Antibody Fv design against a Bacillota VRR-NUC domain protein

A tryptophan on a helix near the end of the target chain was the most distinctive residue of the site, offering a broad aromatic face. The site also took in a strand bearing two tyrosines, an acidic helix and a loop with an arginine. The target was a VRR-NUC domain-containing protein from Bacillota, possibly just one domain of it.

Target sequence: MRERDVEQYLKKQIKDRGGKSWKWTSPGVRGVPDQILTLPNGLVVFVEVKEENGRLRPDQQRVLDVLDALNQDTYVVYGKEGVDNLICDLEAWGMFDNGAR

Starting antibody Fv: VH: EVQLQQSGTVLARPGASVKMSCEASGYTSKLSLLHWLKKRPGQGLEWIGTILLYNGATSYNQRFKGKAKLTAVTSTSTAYMELSSLTNEDSAVYYCTRNGGADPREVEFKYWGQGTTLTVSS VL: DIQMTQTTSSLSASLGDRVTISCRASQDISKSLTWYQQKPDGTVKLLIYYSDTLQSGVPSRFSGSGSGTDYSLTISNLEQEDVANYFCQQSRSSPLTFGGGTKLEIK

Modelled complex:
Amino acid sequence: MRERDVEQYLKKQIKDRGGKSWKWTSPGVRGVPDQILTLPNGLVVFVEVKEENGRLRPDQQRVLDVLDALNQDTYVVYGKEGVDNLICDLEAWGMFDNGAR
Amino acid sequence: EVQLQQSGTVLARPGASVKMSCEASGYTSKLSLLHWLKKRPGQGLEWIGTILLYNGATSYNQRFKGKAKLTAVTSTSTAYMELSSLTNEDSAVYYCTRNGGADPREVEFKYWGQGTTLTVSS
Amino acid sequence: DIQMTQTTSSLSASLGDRVTISCRASQDISKSLTWYQQKPDGTVKLLIYYSDTLQSGVPSRFSGSGSGTDYSLTISNLEQEDVANYFCQQSRSSPLTFGGGTKLEIK
Repeated sequence: MRERDVEQYLKKQIKDRGGKSWKWTSPGVRGVPDQILTLPNGLVVFVEVKEENGRLRPDQQRVLDVLDALNQDTYVVYGKEGVDNLICDLEAWGMFDNGAR
Repeated sequence: EVQLQQSGTVLARPGASVKMSCEASGYTSKLSLLHWLKKRPGQGLEWIGTILLYNGATSYNQRFKGKAKLTAVTSTSTAYMELSSLTNEDSAVYYCTRNGGADPREVEFKYWGQGTTLTVSS
Repeated sequence: DIQMTQTTSSLSASLGDRVTISCRASQDISKSLTWYQQKPDGTVKLLIYYSDTLQSGVPSRFSGSGSGTDYSLTISNLEQEDVANYFCQQSRSSPLTFGGGTKLEIK
């Protein structure tokens, strides 16, 4: 499964659960995560998408480190299994539950 | 930088309960997981369970269900573990740990507290 | 549960030596294997994750290898600061499990 296919799979899995995955581009800053997830409970998650055998580039790692230092939620997914694991984690921790508002 | 400060040494009698704490300071995110581990001399570490500081959600090693209870106070970023019905087998050093960065190939136990020693006198 | 076995409980070596510490899983863990260093003062540091990936800030004299069920940590050019307990941990399946450790001493 190529990286673009993994990205589309992630988008579908998030949309099916009431969230939205947004492609993030940042002119002037290389290595930003591919996707910003907005979830039904109000949580925002930055996700770097890789094909199964991919690896983080140094500029990608640096941006993730900055986001982590700013208390942002970040993830890296590798292939379809990586997406399934992320979705399982988010479900287990209640992140797709509607906020009480 | 993430820092984990654990509560002090506990001396207890069999049958009692004890509650120990782990305060997380530094940078933490809403999906930050805090883990509890048990270390007895001459034995490998055992994973007790995990708590999400953001909302108090827990996951337990089946071996510790009924023995350990994990709770958290989100406003102070403090996790607690209560151990009940203490026996000599509960005498150990207990660690809290925090997961690493975003990469799932990184470790669950990247940041470690200093440990809390529990001694249950026979 | 996946059992993690370190058959060597202690190891004695000289400064400058190269040592290898082994860890075996009871089933395939697909490189989901981490190595930790616990110093005599009790502090624990992550060394290697995903079998062979060196953690940032860890000296390059540490390296990891292995796949499937058999994994190893290699320490080259031993220094006095390497006196510690070294243990492995699998993250392939719950519950997360640890090896019993290998204490390294410098003679």

Numbering runs sequentially along each chain. At the start, heavy-chain CDR-H1 and CDR-H2 gathered around that tryptophan, target W93, while CDR-H3 lay along the target strand from T74 to Y78. All structures and binding effects described here came from computation, not from measurement. Each candidate was compared with the baseline, the best design up to that point.

1. Heavy-chain A57K+E106D left computed binding about where it was. In CDR-H2, lysine kept the alanine's packing against target W93 and also reached G94. In CDR-H3, the shorter aspartate gave up a faint contact with target Q61. Both changes looked peripheral, and neither was retained.

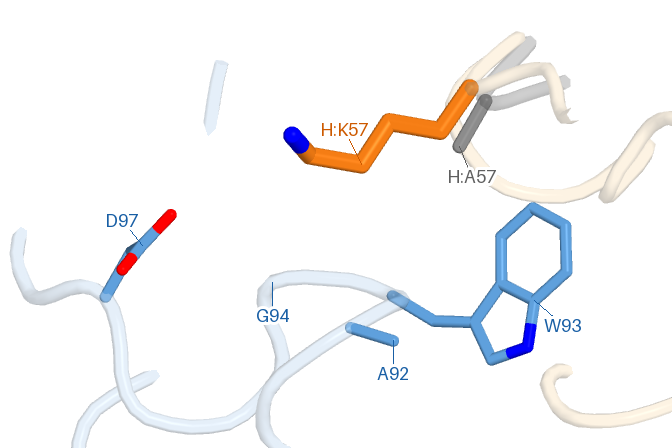
Heavy-chain A57K near target W93 and G94, with the old side chain in gray, the new one in orange and target residues in blue. Throughout, dashed lines are the polar contacts of just the one model drawn; the text goes by what most predictions agree on, which may be fewer bonds.

2. With heavy-chain Y27W+L52K, the prediction was essentially unchanged, and the baseline stood. The CDR-H1 tryptophan only grazed target N71, where tyrosine had packed. The CDR-H2 lysine still lay against target W93, presumably using its hydrocarbon stem as a stand-in for leucine. Hydrogen bonds elsewhere were traded, including a shift of the heavy-chain A102 backbone from target V76 to T74.

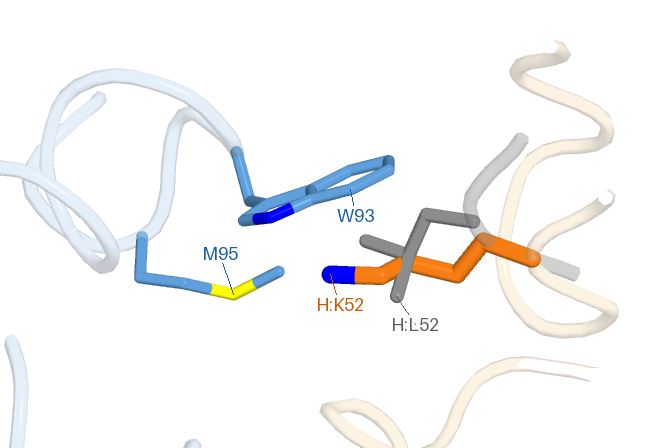
Heavy-chain L52K beside target W93 and M95.

3. Heavy-chain Y27D+T28R, both in CDR-H1, came out level in the prediction and was set aside. Aspartate lost the tyrosine's packing on target N71, while arginine settled against that same residue, which threonine had only brushed. One contact may simply have replaced the other.

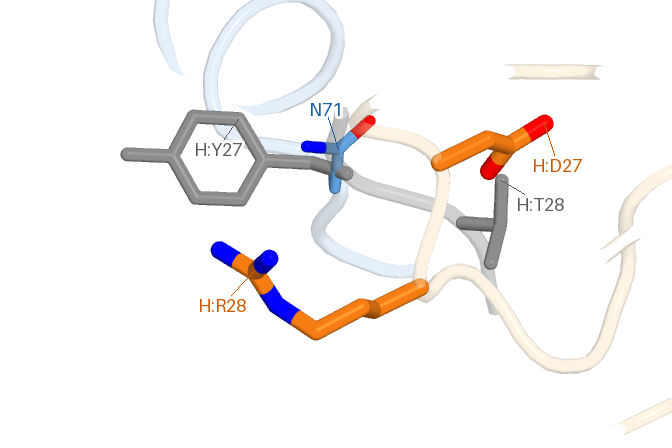
Heavy-chain Y27D+T28R near target N71, with the old binder laid onto the new pose.

4. Heavy-chain G101Y+P104S made the modelled interaction much stronger and became the baseline. Both substitutions lay in CDR-H3. Where glycine had made no lasting contact, tyrosine packed against target L56, L64 and V76. Proline had rested on target V76 and Y78; serine hydrogen-bonded to both backbones, fitted against G82 and bonded through its own backbone to N85. Unlike proline, serine has a backbone NH and a hydroxyl to offer a strand edge. Covering a hydrophobic patch and adding hydrogen bonds could both have helped, but their shares could not be separated.

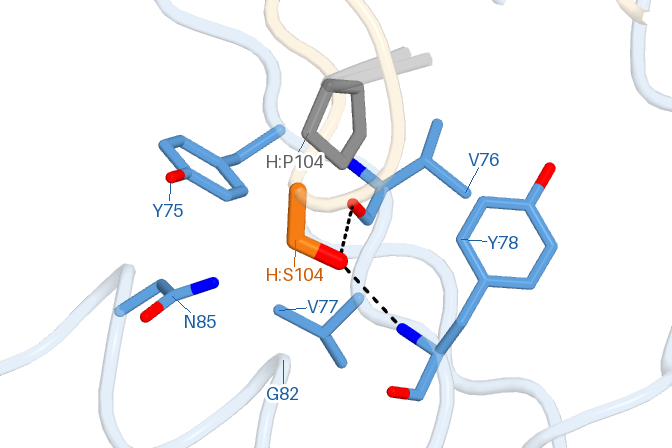
Heavy-chain P104S with target V76, Y78, G82 and N85.

5. Computed binding went down sharply with heavy-chain S104R + light-chain Y50I, which was discarded. Arginine formed a salt bridge with target D89 but gave up the serine's hydrogen bonds to V76, Y78 and N85, probably because it was too large for that spot. In CDR-L2, isoleucine packed on target Y78, whereas tyrosine had lain against R55, so the light chain may have shared in the loss.

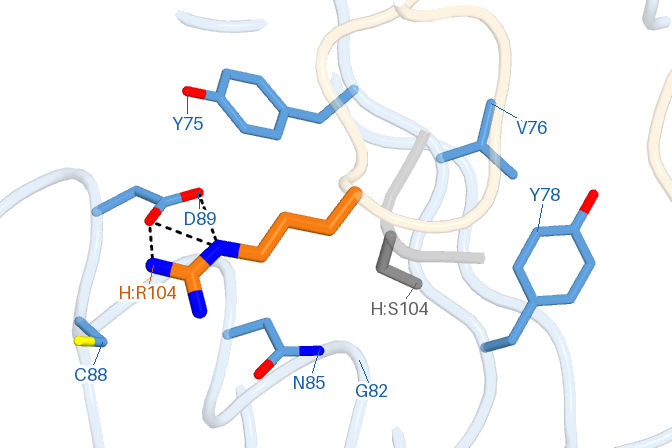
Heavy-chain S104R among target V76, Y78, N85 and D89.

6. Heavy-chain K30I+A102L improved the modelled interface greatly, and both substitutions were carried forward. In CDR-H1, isoleucine preserved the packing on target L43 and the backbone hydrogen bond to D73, and added M95, which heavy-chain L31 now touched too. In CDR-H3, leucine kept the backbone pairing with target T74 and V76 and extended the packing from Y75 to W93. Branched nonpolar side chains appeared to suit this hydrophobic surface, though neither was tested alone.

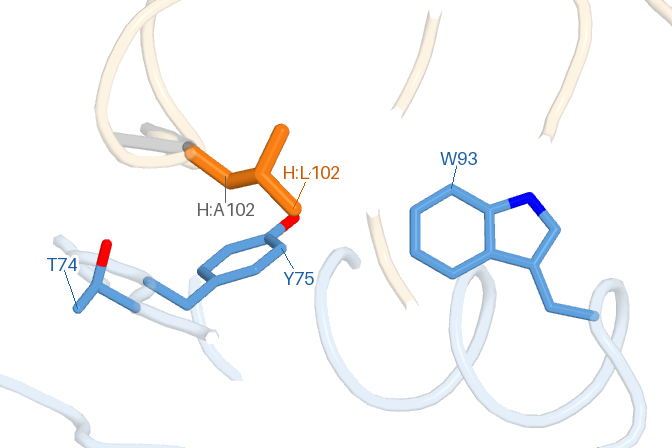
Heavy-chain A102L with target T74, Y75 and W93.

7. The candidate carrying heavy-chain R105Y+K110Y in CDR-H3 came out far behind in the prediction and was dropped. Tyrosine at 105 stayed on target Y78 and gained a hydrogen bond to E81, but lacked the arginine's bond to the G54 backbone. Tyrosine at 110 found no stable partner, whereas lysine had formed a salt bridge with target D65. Removing two positive charges facing an acidic surface was a plausible cause.

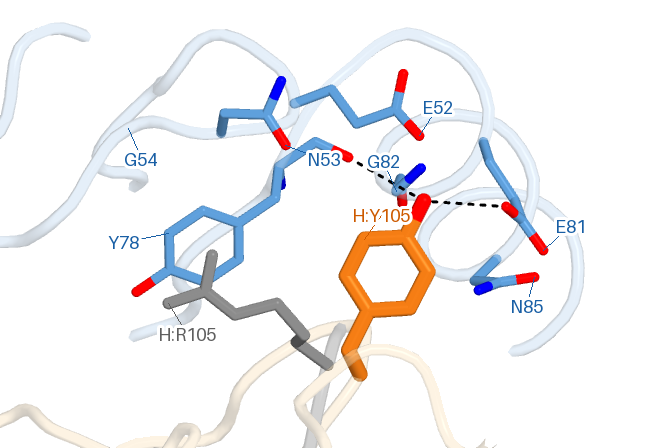
Heavy-chain R105Y near target G54, Y78 and E81.

8. Under heavy-chain I30S+L33W, the modelled interface deteriorated badly, so the baseline held. Within CDR-H1, serine retained the contacts with target L43 and D73 but no longer reached M95, and tryptophan packed on target W93 as leucine had. Between them, heavy-chain L31 came away from target L43 and L90. Too little hydrophobic surface at 30, too much bulk at 33, or both may have unseated the loop.

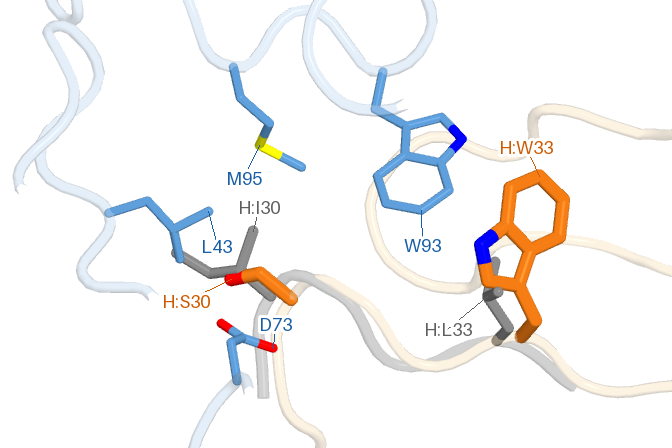
Heavy-chain I30S+L33W with target L43, D73, W93 and M95.

9. Heavy-chain S104I + light-chain D52Q gave a far weaker modelled interaction and was not kept. Isoleucine held none of the serine's contacts with target V76, Y78, G82 and N85. In CDR-L2, neutral glutamine reduced a salt bridge with target R55 to simple packing. New hydrogen bonds from heavy-chain Y101 to target Q61 and D65 did not compensate. As with arginine, a larger residue seemed unable to fit at 104, although the lost charge could also have mattered.

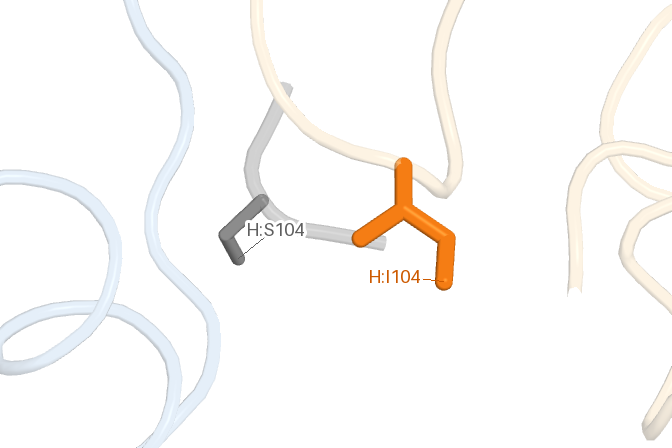
Heavy-chain S104I, with the old binder laid onto the new pose and no target residue close enough to be drawn.

10. Computed binding hardly moved with heavy-chain L33D+D103S, and the baseline remained. Aspartate in CDR-H1 only skimmed target W93, where leucine had packed, and serine in CDR-H3 was as loosely placed by target Y75, V76 and Y78 as its predecessor. Heavy-chain L102 also lost its packing on target W93, and heavy-chain S104 its bond to target N85. The contacts did not explain why these losses cost so little.

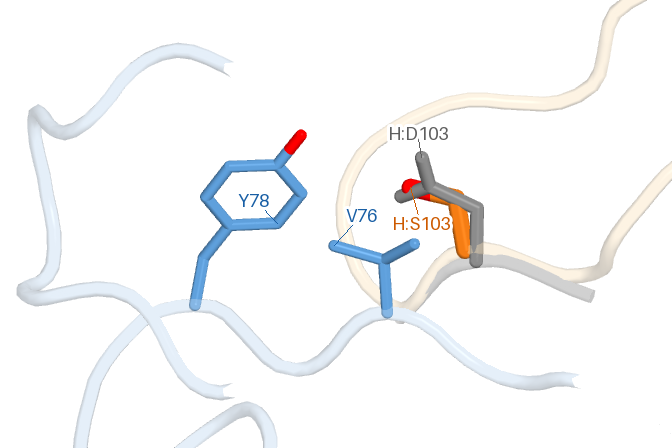
Heavy-chain D103S beside target V76 and Y78.

11. Heavy-chain S29H+L33W fell far behind in the prediction and was rejected. In CDR-H1, histidine replaced the serine's hydrogen bond to target D73 with packing along N71, Q72 and D73. Tryptophan again sat on target W93, and heavy-chain L31 again lost contacts, this time with target L43, L90 and M95. Since aspartate had been tolerated at 33, the repeated pattern suggested crowding by tryptophan, without isolating it.

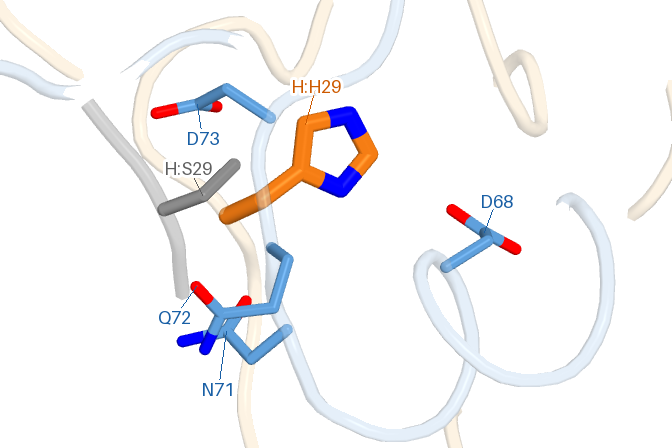
Heavy-chain S29H with target N71, Q72 and D73.

12. Computed binding went up with heavy-chain E108N + light-chain T53S, which became the baseline. In CDR-L2, serine hydrogen-bonded to target R55, where threonine had only brushed R55 and Q61. Position 108 in CDR-H3 had no steady contact before or after, and heavy-chain R105 lost its bond to the target G54 backbone. The gain may have come from the new hydrogen bond, from removing a negative charge near an acidic target surface, or from both.

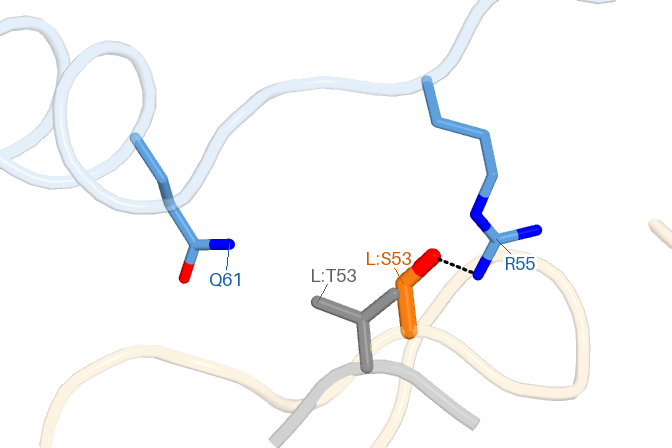
Light-chain T53S near target R55 and Q61.

13. The modelled interaction got weaker with heavy-chain Y111W + light-chain Y49L, and neither substitution was adopted. The CDR-H3 tyrosine had hydrogen-bonded to target D68, which tryptophan scarcely reached. The light-chain framework tyrosine had both packed on and hydrogen-bonded to target Q61, and leucine did neither. Heavy-chain K110 also lost a salt bridge with target D68. Tyrosine hydroxyls seemed well matched to this polar helix.

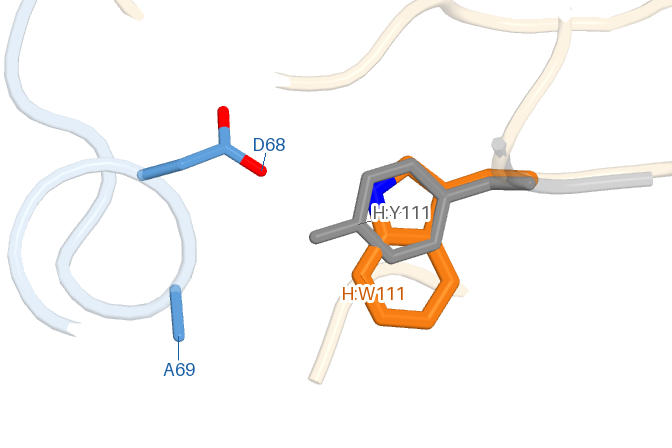
Heavy-chain Y111W beside target D68 and A69.

14. Heavy-chain R98P + light-chain S56R caused the modelled interface to deteriorate, leaving the baseline in place. Proline at the base of CDR-H3 removed a salt bridge with target D68 and may have strained the loop. In CDR-L2, arginine exchanged the serine's hydrogen bonds to target Q61 and D65 for packing on Q61 and a salt bridge with D65. Heavy-chain Y27 also let go of target N71. The new charge pairs, including light-chain R92 with target E81, apparently did not cover the losses.

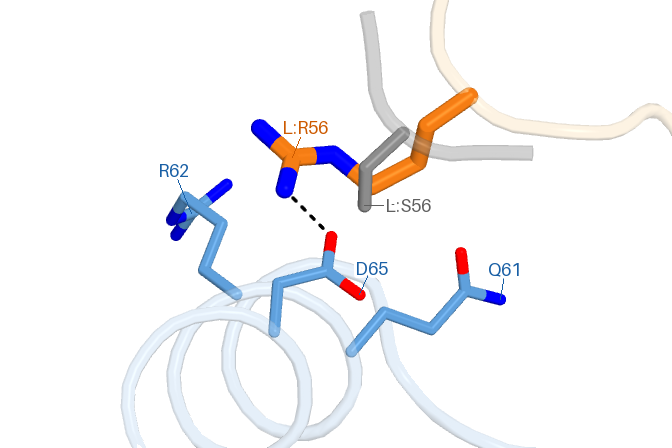
Light-chain S56R with target Q61, R62 and D65.

15. Heavy-chain Y27F+S29R roughly tied with the baseline in the prediction and was not taken up. In CDR-H1, arginine lost the serine's hydrogen bond to target D73 but gained a salt bridge with D68, a bond to the Q72 backbone and wider packing. Phenylalanine kept only a glancing contact with target N71, and heavy-chain K110 lost its salt bridge with target D65. Gains and losses may have cancelled.

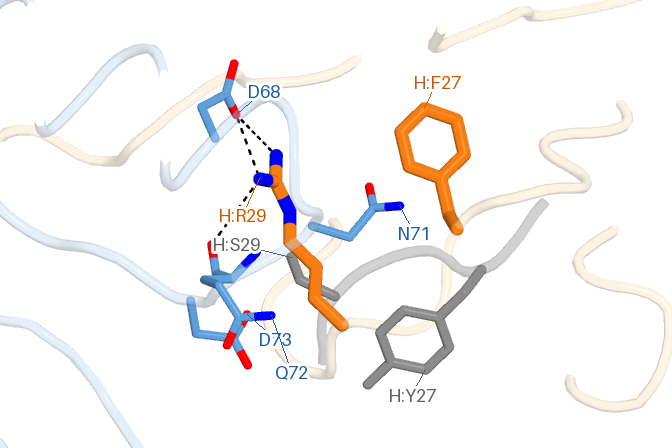
Heavy-chain Y27F+S29R with target D68, N71, Q72 and D73.

The best design overall was candidate 12, which carried heavy-chain K30I+G101Y+A102L+P104S+E108N and light-chain T53S. It came out far ahead of the start in the prediction, and its interface was modelled with confidence.

Final Fv: VH: EVQLQQSGTVLARPGASVKMSCEASGYTSILSLLHWLKKRPGQGLEWIGTILLYNGATSYNQRFKGKAKLTAVTSTSTAYMELSSLTNEDSAVYYCTRNGYLDSREVNFKYWGQGTTLTVSS VL: DIQMTQTTSSLSASLGDRVTISCRASQDISKSLTWYQQKPDGTVKLLIYYSDSLQSGVPSRFSGSGSGTDYSLTISNLEQEDVANYFCQQSRSSPLTFGGGTKLEIK

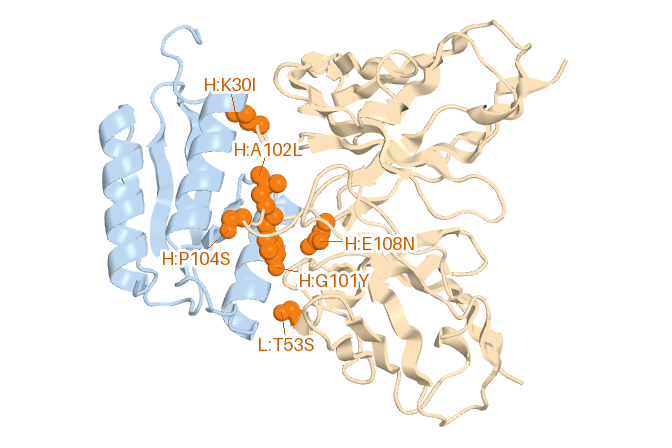
The whole final complex, with the target in pale blue, the binder in pale orange and the side chains that differ from the start as orange spheres.

The predictions favored a CDR-H3 paired with the target's T74 to Y78 strand. That meant heavy-chain tyrosine at 101 over target L56, L64 and V76, leucine at 102 against target Y75, and a small hydrogen-bonding serine at 104. They also favored aliphatic side chains at heavy-chain 30 and 31, covering target L43 and M95 beside W93.

Around this core, the predictions preferred complementary polar groups. Heavy-chain R98, K110 and Y111 faced target D65 and D68, heavy-chain R105 held target Y78, light-chain Y49 met target Q61, and light-chain D52 and S53 engaged target R55. Heavy-chain 27, 28, 52, 57, 103 and 106 accepted the substitutions tried. Because substitutions came in pairs, these assignments remained inferences. The clearest things to avoid were a large side chain at heavy-chain 104 and tryptophan at heavy-chain 33, followed by removal of the positive charges and tyrosine hydroxyls facing the target's acidic helix.